Reshaping a minibinder for a bacterial protein phosphatase

The target is a protein phosphatase from Streptosporangiaceae: MIPCSASPDCPFADGHTDPCVVPVVEGFGWVPVPSEPWNEILDGLHQGGSWVTPAEAEFDAVLTLYASAQPISGRLEQRHWPILDAEMPDESELTAAMCWVHDQWRAGRRVLVRCQAGLNRSGLVVARTLIETGVEPGEAIRLIRARRSGYALCNPRFEAHLRAMTKPTDPEPQS

The starting design is a minibinder of 71 residues: QRKYSTEEQLLIEKLNLIFLNKYFKMRKEGASPEKLKELTDKFKKIYDELKKIEDEEDRKEFLRDAIKKNQ

Folding the sequences together gives this model.
């Protein structure tokens, strides 16, 4: 059994009843899933899970990243772009998903990026969106972990990808 | 950790969704912590048994059966 990694530093209070999700990612174990269906990461940009269906009253645009999702009824913009919580997705697909989110958000729309648990796949796309606006990769990760869950981006391949986007500090190198 | 095929990962995702939907539905309906733990332990056992299966086709069949039983 892979033990729950919740510790004295767990953001869910002692005795929490939130479920753990068994991720299909090398090196993962059971981690707490937040009770909140989604959280706002920055004004108008939200990250969330699958267990509450979003509606047009809450959101203008929804990106859904897990394969078994049903279409959301109502008048909202939606994109279904499944990726796995495993290896990195294809870069062109990840970029297209991020660009769609970025365009909706920059247009002033209320955007939800969701996957099953609202931790890794949604965190990857939200982080890429923040980085596209100029946020440093480490800061994007920190913000997501502060606003959604300390367990967000616990997929080590996704975290490593994001941190690799940090440019090295070199004194005026030749290109 | 075992690297699961794409088809296995999709089946695992279906099972995870079933778990999450049941859990939060039960919680919304006021289920006791003991009842929520029973559900969680049931699914932990399913995943623990999956890890013991060496053959990919046997794992897929196990997953399909688990999904059918818990839908």
């Amino acid at each position: 059994m892979i033990p729950c990694s919740a510790s004295p530093d767990c953001p869910f209070a002692d005795g929490h009843t939130d479920p753990c999700v068994v991720p299909v990612v090398e090196g993962f174990g059971w981690v707490p899933v937040p009770s909140e269906p989604w959280n706002e990461i920055l004004d108008g940009l939200h990250q969330g899970g699958s267990w509450v269906t979003p509606a047009e009253a809450e959101f203008d645009a929804v990106l859904t990243l897990y394969a078994s999702a049903q279409p959301i009824s109502g008048r909202l913009e939606q994109r279904h772009w499944p990726i796995l919580d495993a290896e990195m997705p294809d870069e062109s697909e990840l970029t297209a998903a991020m660009c769609w989110v970025h365009d909706q958000w920059r247009a002033g729309r209320r955007v939800l990026v969701r996957c099953q648990a609202g931790l890794n796949r949604s965190g990857l796309v939200v982080a890429r969106t923040l980085i596209e606006t100029g946020v440093e990769p480490g800061e994007a990760i920190r913000l997501i972990r502060a606003r959604r869950s300390g367990y967000a981006l616990c997929n080590p391949r996704f975290e490593a990808h994001l941190r690799a986007m940090t440019k090295p500090t070199d004194p005026e190198p030749q290109s | 950790q075992r690297k699961y095929s794409t088809e296995e990962q999709l089946l695992i995702e279906k099972l995870n969704l079933i778990f999450l939907n049941k859990y939060f539905k039960m919680r919304k309906e006021g289920a006791s912590p003991e009842k929520l733990k029973e559900l969680t332990d049931k699914f932990k056992k399913i995943y623990d048994e999956l890890k013991k299966i060496e053959d990919e086709e046997d794992r897929k069949e196990f997953l399909r059966d688990a999904i059918k039983k818990n839908q």

The binder's first helix lies across target loops bearing P19, W51, Y66, L84 and Q116, and reaches the helical target residue R121. Its second helix meets target W30, on a strand. Throughout, target residues are labelled as such, and all others belong to the binder.

Every structure and binding outcome here comes from a prediction model, not from measurement. Each candidate is built from, and compared with, the best design so far, called the incumbent.

The first candidate carries Q1S and K44I. Q1, in the opening loop, rests on target E26, and K44, in the second helix, on target W30. With these mutations, the binder is predicted to bind about as before, so the starting design stays. S1 has no lasting contact and I44 meets target V21, suggesting some tolerance at both positions.

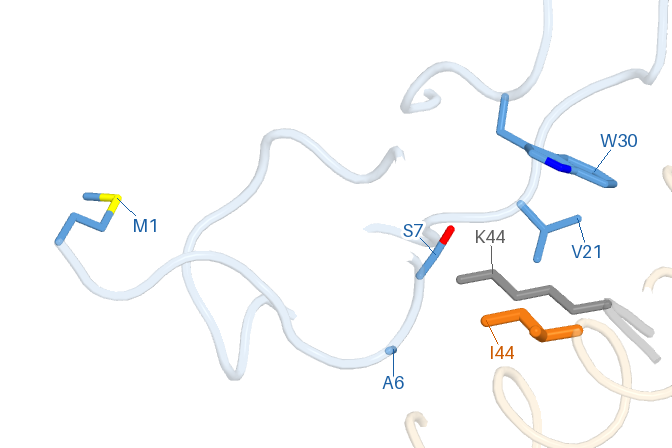
K44I near target V21 and W30, with the old side chain gray, the new one orange and the target's residues blue. Throughout, dashed lines are the polar contacts of just the one model drawn; the text follows the consensus of the predictions, so the two can differ.

Next come Y23N and F24L, in the first helix. Y23 lies against target T17, D18 and P19, hydrogen-bonding to the backbone of the first two, while F24 covers target P19, S35 and W51. Under these mutations, the modelled interface becomes far weaker. No reliable pose emerges, perhaps because two broad rings are lost together.

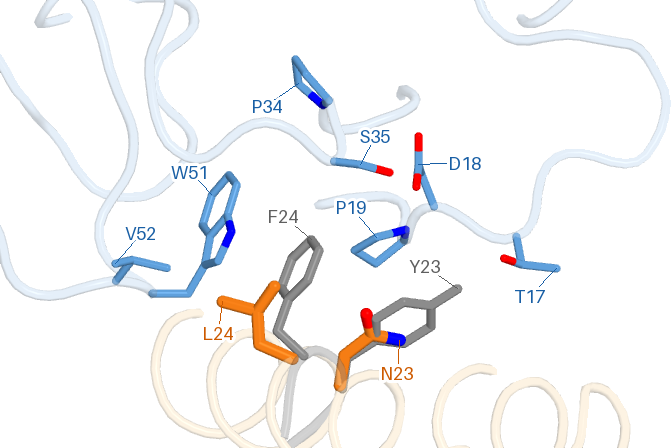
Y23N and F24L, overlaid on the earlier pose, near target T17, D18, P19 and W51.

Another candidate combines I12L, L20Q, Y23S and K51F. In the first helix, I12 touches target V24, L20 touches target V21 and Q116, and Y23 holds target T17 to P19; K51, in the second, has no regular partner. According to the prediction, the binder is far worse at holding the target. Its placement is uncertain, and lost nonpolar surface at 20 and 23 is a plausible cause.

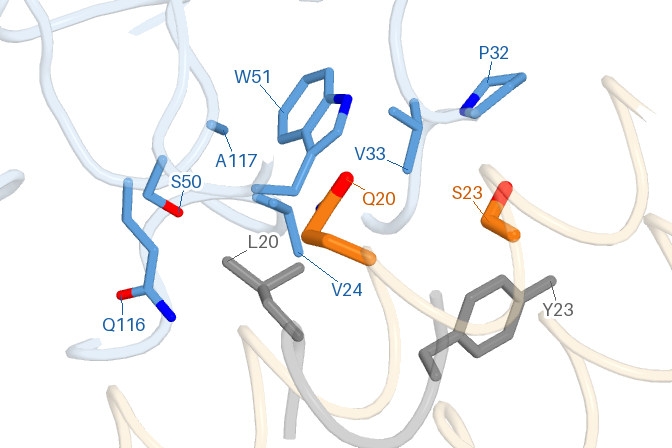
L20Q and Y23S near target V33, W51 and Q116.

L20E and K44R replace the leucine against target V21 and Q116 and the lysine on target W30. From what the model says, the pair likely diminishes binding greatly, leaving no dependable pose. Burying a carboxylate is costly, which makes L20E the likelier culprit.

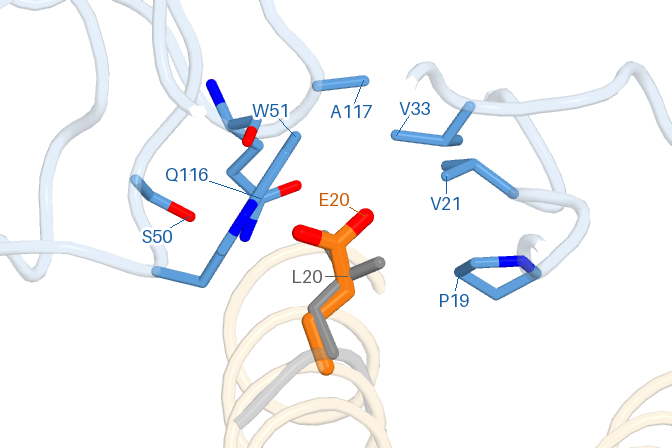
L20E, overlaid on the earlier pose, near target V21, W51 and Q116.

E13F and Y47W follow. E13, in the first helix, forms a salt bridge with target R121 and a backbone hydrogen bond to target Q116; Y47, in the second, leans on target V22 and W30. This binder falls far below the incumbent in the prediction and finds no clear pose. Phenylalanine cannot form the salt bridge, though the bulkier tryptophan may also matter.

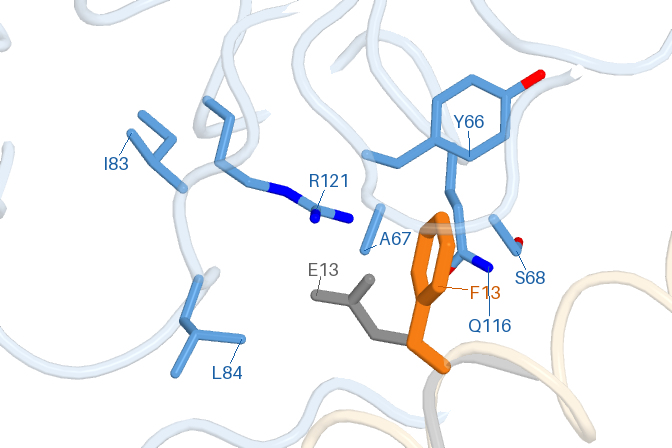
E13F, overlaid on the earlier pose, near target Y66, Q116 and R121.

The next pair is F24M and Y47H, replacing the rings on target P19, S35 and W51 and on target V22 and W30. The binder is now predicted to bind more readily and becomes the incumbent. M24 keeps target W51, and H47 keeps target W30. The pose shifts: E13 gains a hydrogen bond to the backbone of target A67, L17 reaches target Q116, and L20 reaches target W51. That repositioning may explain the gain better than either side chain does.

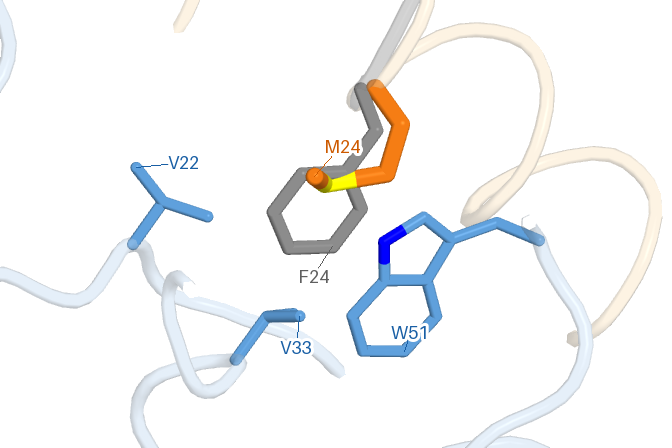
F24M near target V22, V33 and W51, with the old binder overlaid on the new pose.

L17Q comes with M24F. L17, in the first helix, sits against target Y66 and Q116, and M24 against target W51. The modelled interface becomes stronger, and both mutations are carried forward. In another shifted pose, Q17 hydrogen-bonds to target S50 and Q116, and the restored F24 again covers target P19, S35 and W51. An amide plausibly suits those polar partners better than leucine, though its effect is not isolated.

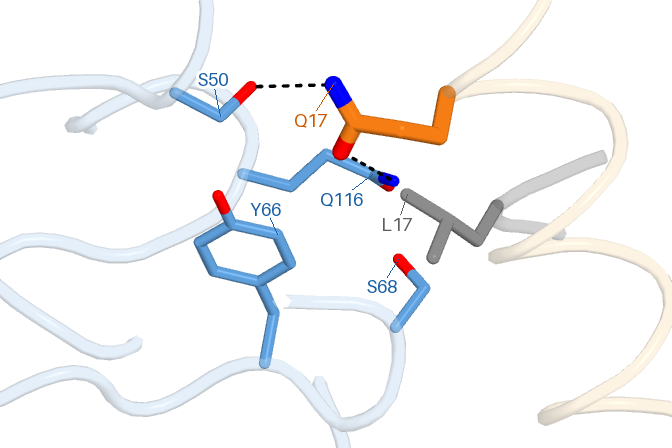
L17Q near target S50, Y66 and Q116.

Y4W and E13K are tried next. Y4, in the opening loop, makes a backbone hydrogen bond to target E26, while E13 pairs with target R121 and bonds to the backbone of target A67 and S68. The prediction makes this binder much worse at holding the target, with no trustworthy pose. Lysine would face a like charge in target R121, a likely source of repulsion.

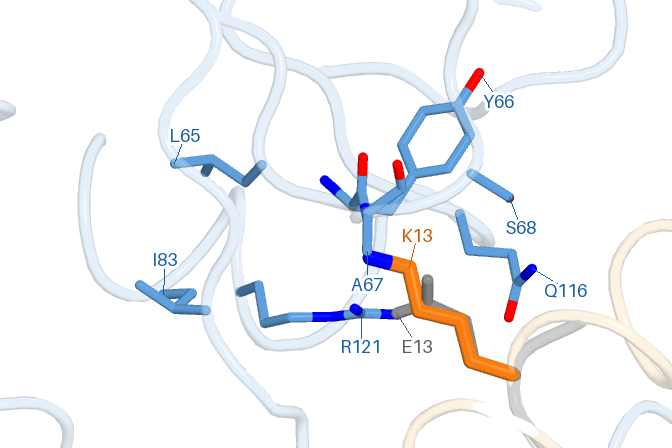
E13K, overlaid on the earlier pose, near target A67, S68 and R121.

Q9R, N16D, Y23I and F24L all lie in the first helix. Q9 bonds to target E26 and touches target L84, N16 grazes target Q116, and the two rings flank target P19. By the model's account, binding likely drops sharply. With no settled pose, the cause is unclear, although both rings are again missing.

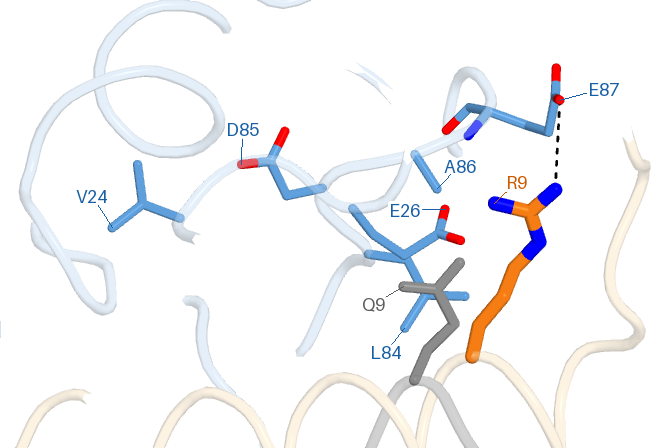
Q9R near target E26, L84 and E87.

Another set is L10A, F19M, R27Q and P33K. In the first helix, L10 rests on target L84, F19 on target P19 and W30, and R27 bonds to target T17 and pairs with target D18. P33, in the second, skims target G15. This candidate is computed to underperform the incumbent by a wide margin. A10 hardly reaches target L84, M19 moves to target V22, K33 brushes target T17, and Q27 loses its partners. The lost salt bridge and thinner packing may add up.

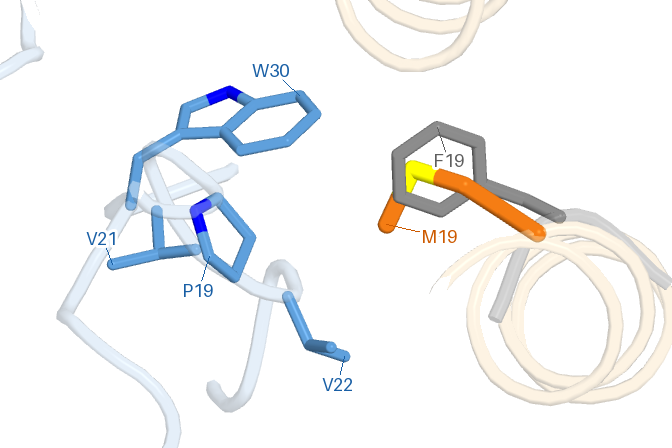
F19M near target P19, V22 and W30.

F19L, N21D, T40V and H47F span both helices. F19 touches target P19 and W30, N21 has no stable contact, T40 grazes target W30, and H47 lies against it. With these mutations, the binder is expected to bind more readily, and it takes over as incumbent. The pose moves: V40 meets target V24, and F47 lies on target E26 and W30, while L19 only brushes target P23 and V24, and D21 target W51. A more hydrophobic second helix probably suits this strand surface, but no single mutation can take the credit.

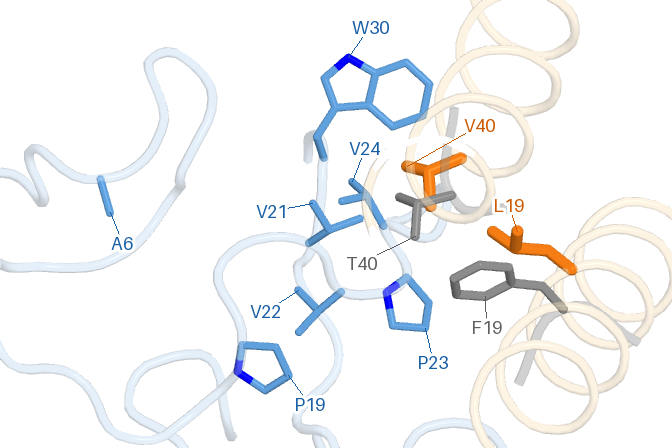
F19L and T40V near target P23, V24 and W30.

K37T and K51Q alter the second helix, where K37 grazes target V21 and K51 now forms a salt bridge with target E26. The predicted interface becomes weaker. T37 picks up target F12, but Q51 has no steady partner, so the missing charge pair is the likely reason.

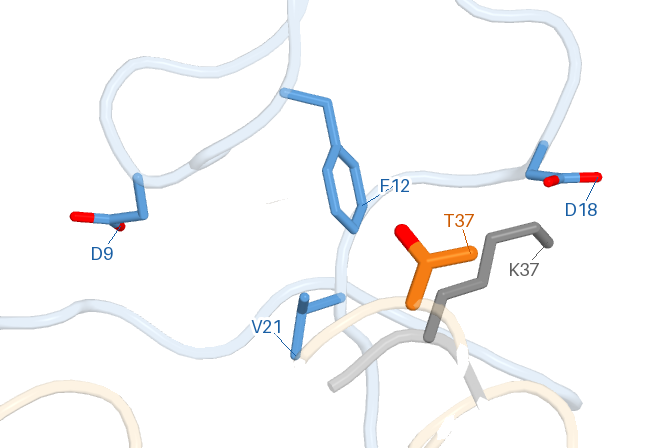
K37T near target F12, D18 and V21.

Q17H, L19Y, Y23K and F24L come together. Q17 bonds to target S50 and Q116, and L19 skims target P23 and V24. Y23 now lies along target V21 to P23, and F24 on target P23, S35 and W51. According to the prediction, the binder holds the target far less well. No convincing pose remains, perhaps because ring packing and the glutamine's bonds are disturbed at once.

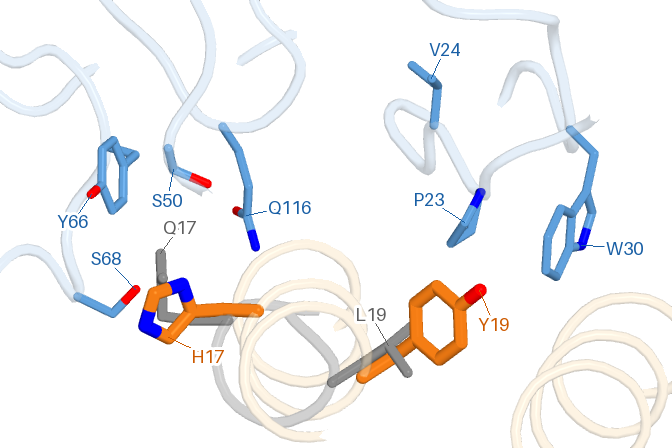
Q17H and L19Y near target V24, S50 and Q116.

Q1P and E13K change a residue that brushes target G27 and the partner of target R121. The model indicates that binding likely suffers badly, and it cannot place the binder reliably. As Q1 contributes little contact, charge reversal is again the main suspect.

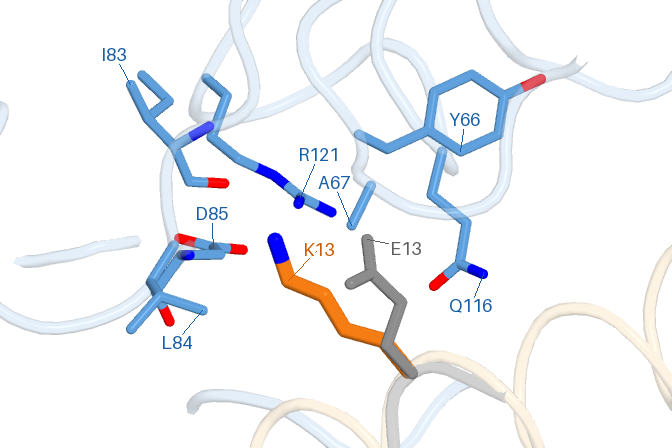
E13K, overlaid on the earlier pose, near target Q116 and R121.

N16R comes with L36A. N16 touches target V25 and bonds to the backbone of target E26, while L36, in the second helix, grazes target V21. This binder performs much like the incumbent in the prediction, so neither mutation is kept. A36 loses contact, and R16 bonds to target Q116 and the backbone of target P23. Those bonds may be offset by nearby target R121, which shares its charge, and by L20 leaving target W51.

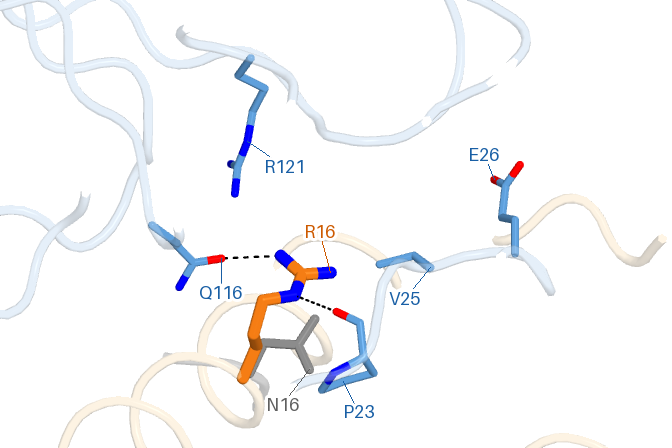
N16R near target P23, Q116 and R121.

E13F, L20F, F24L and L36I form another candidate. E13 pairs with target R121, L20 nestles among target V25, V33, W51 and Q116, F24 covers target P23, S35 and W51, and L36 skims target V21. The binder is now predicted to bind far less readily and has no well-defined pose. The salt bridge is forfeited, and a ring may crowd the space that L20 fills.

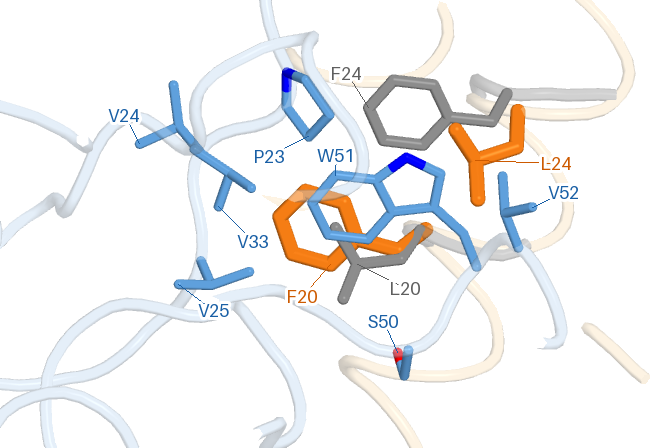
L20F and F24L, overlaid on the earlier pose, near target V25, V33 and W51.

The best design overall carries L17Q, F19L, N21D, T40V and Y47F relative to the start, which it far surpasses in the prediction, with a confidently modelled interface: QRKYSTEEQLLIEKLNQILLDKYFKMRKEGASPEKLKELVDKFKKIFDELKKIEDEEDRKEFLRDAIKKNQ

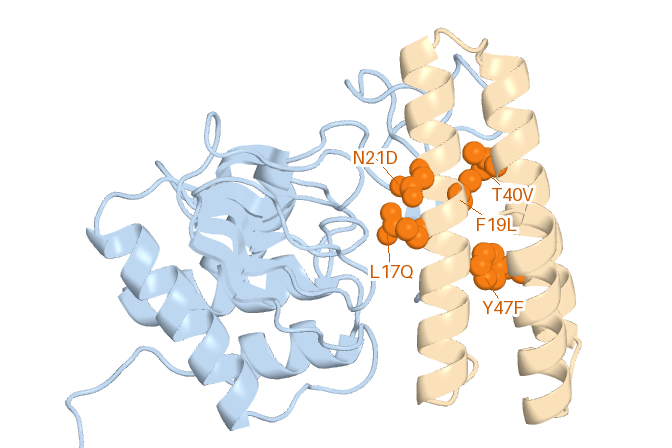
The final complex, with the target pale blue, the binder pale orange and side chains that differ from the start as orange spheres.

The predictions favor a first helix with glutamate at 13 facing target R121, glutamine at 17 bonding to target S50 and Q116, and leucine at 20 among target V25, V33 and W51. They also favor tyrosine at 23 along target V21 to P23, phenylalanine at 24 on target W51 (methionine also appears in an improved design), and leucine at 10 on target L84. In the second helix, they favor valine at 40 on target V24, phenylalanine at 47 on target W30, and lysine at 51 opposite target E26.

They argue against a positive or aromatic residue at 13, a polar or bulkier one at 20, losing the ring at 23, and leucine at 24. Because mutations always came in groups, each of these preferences remains an inference.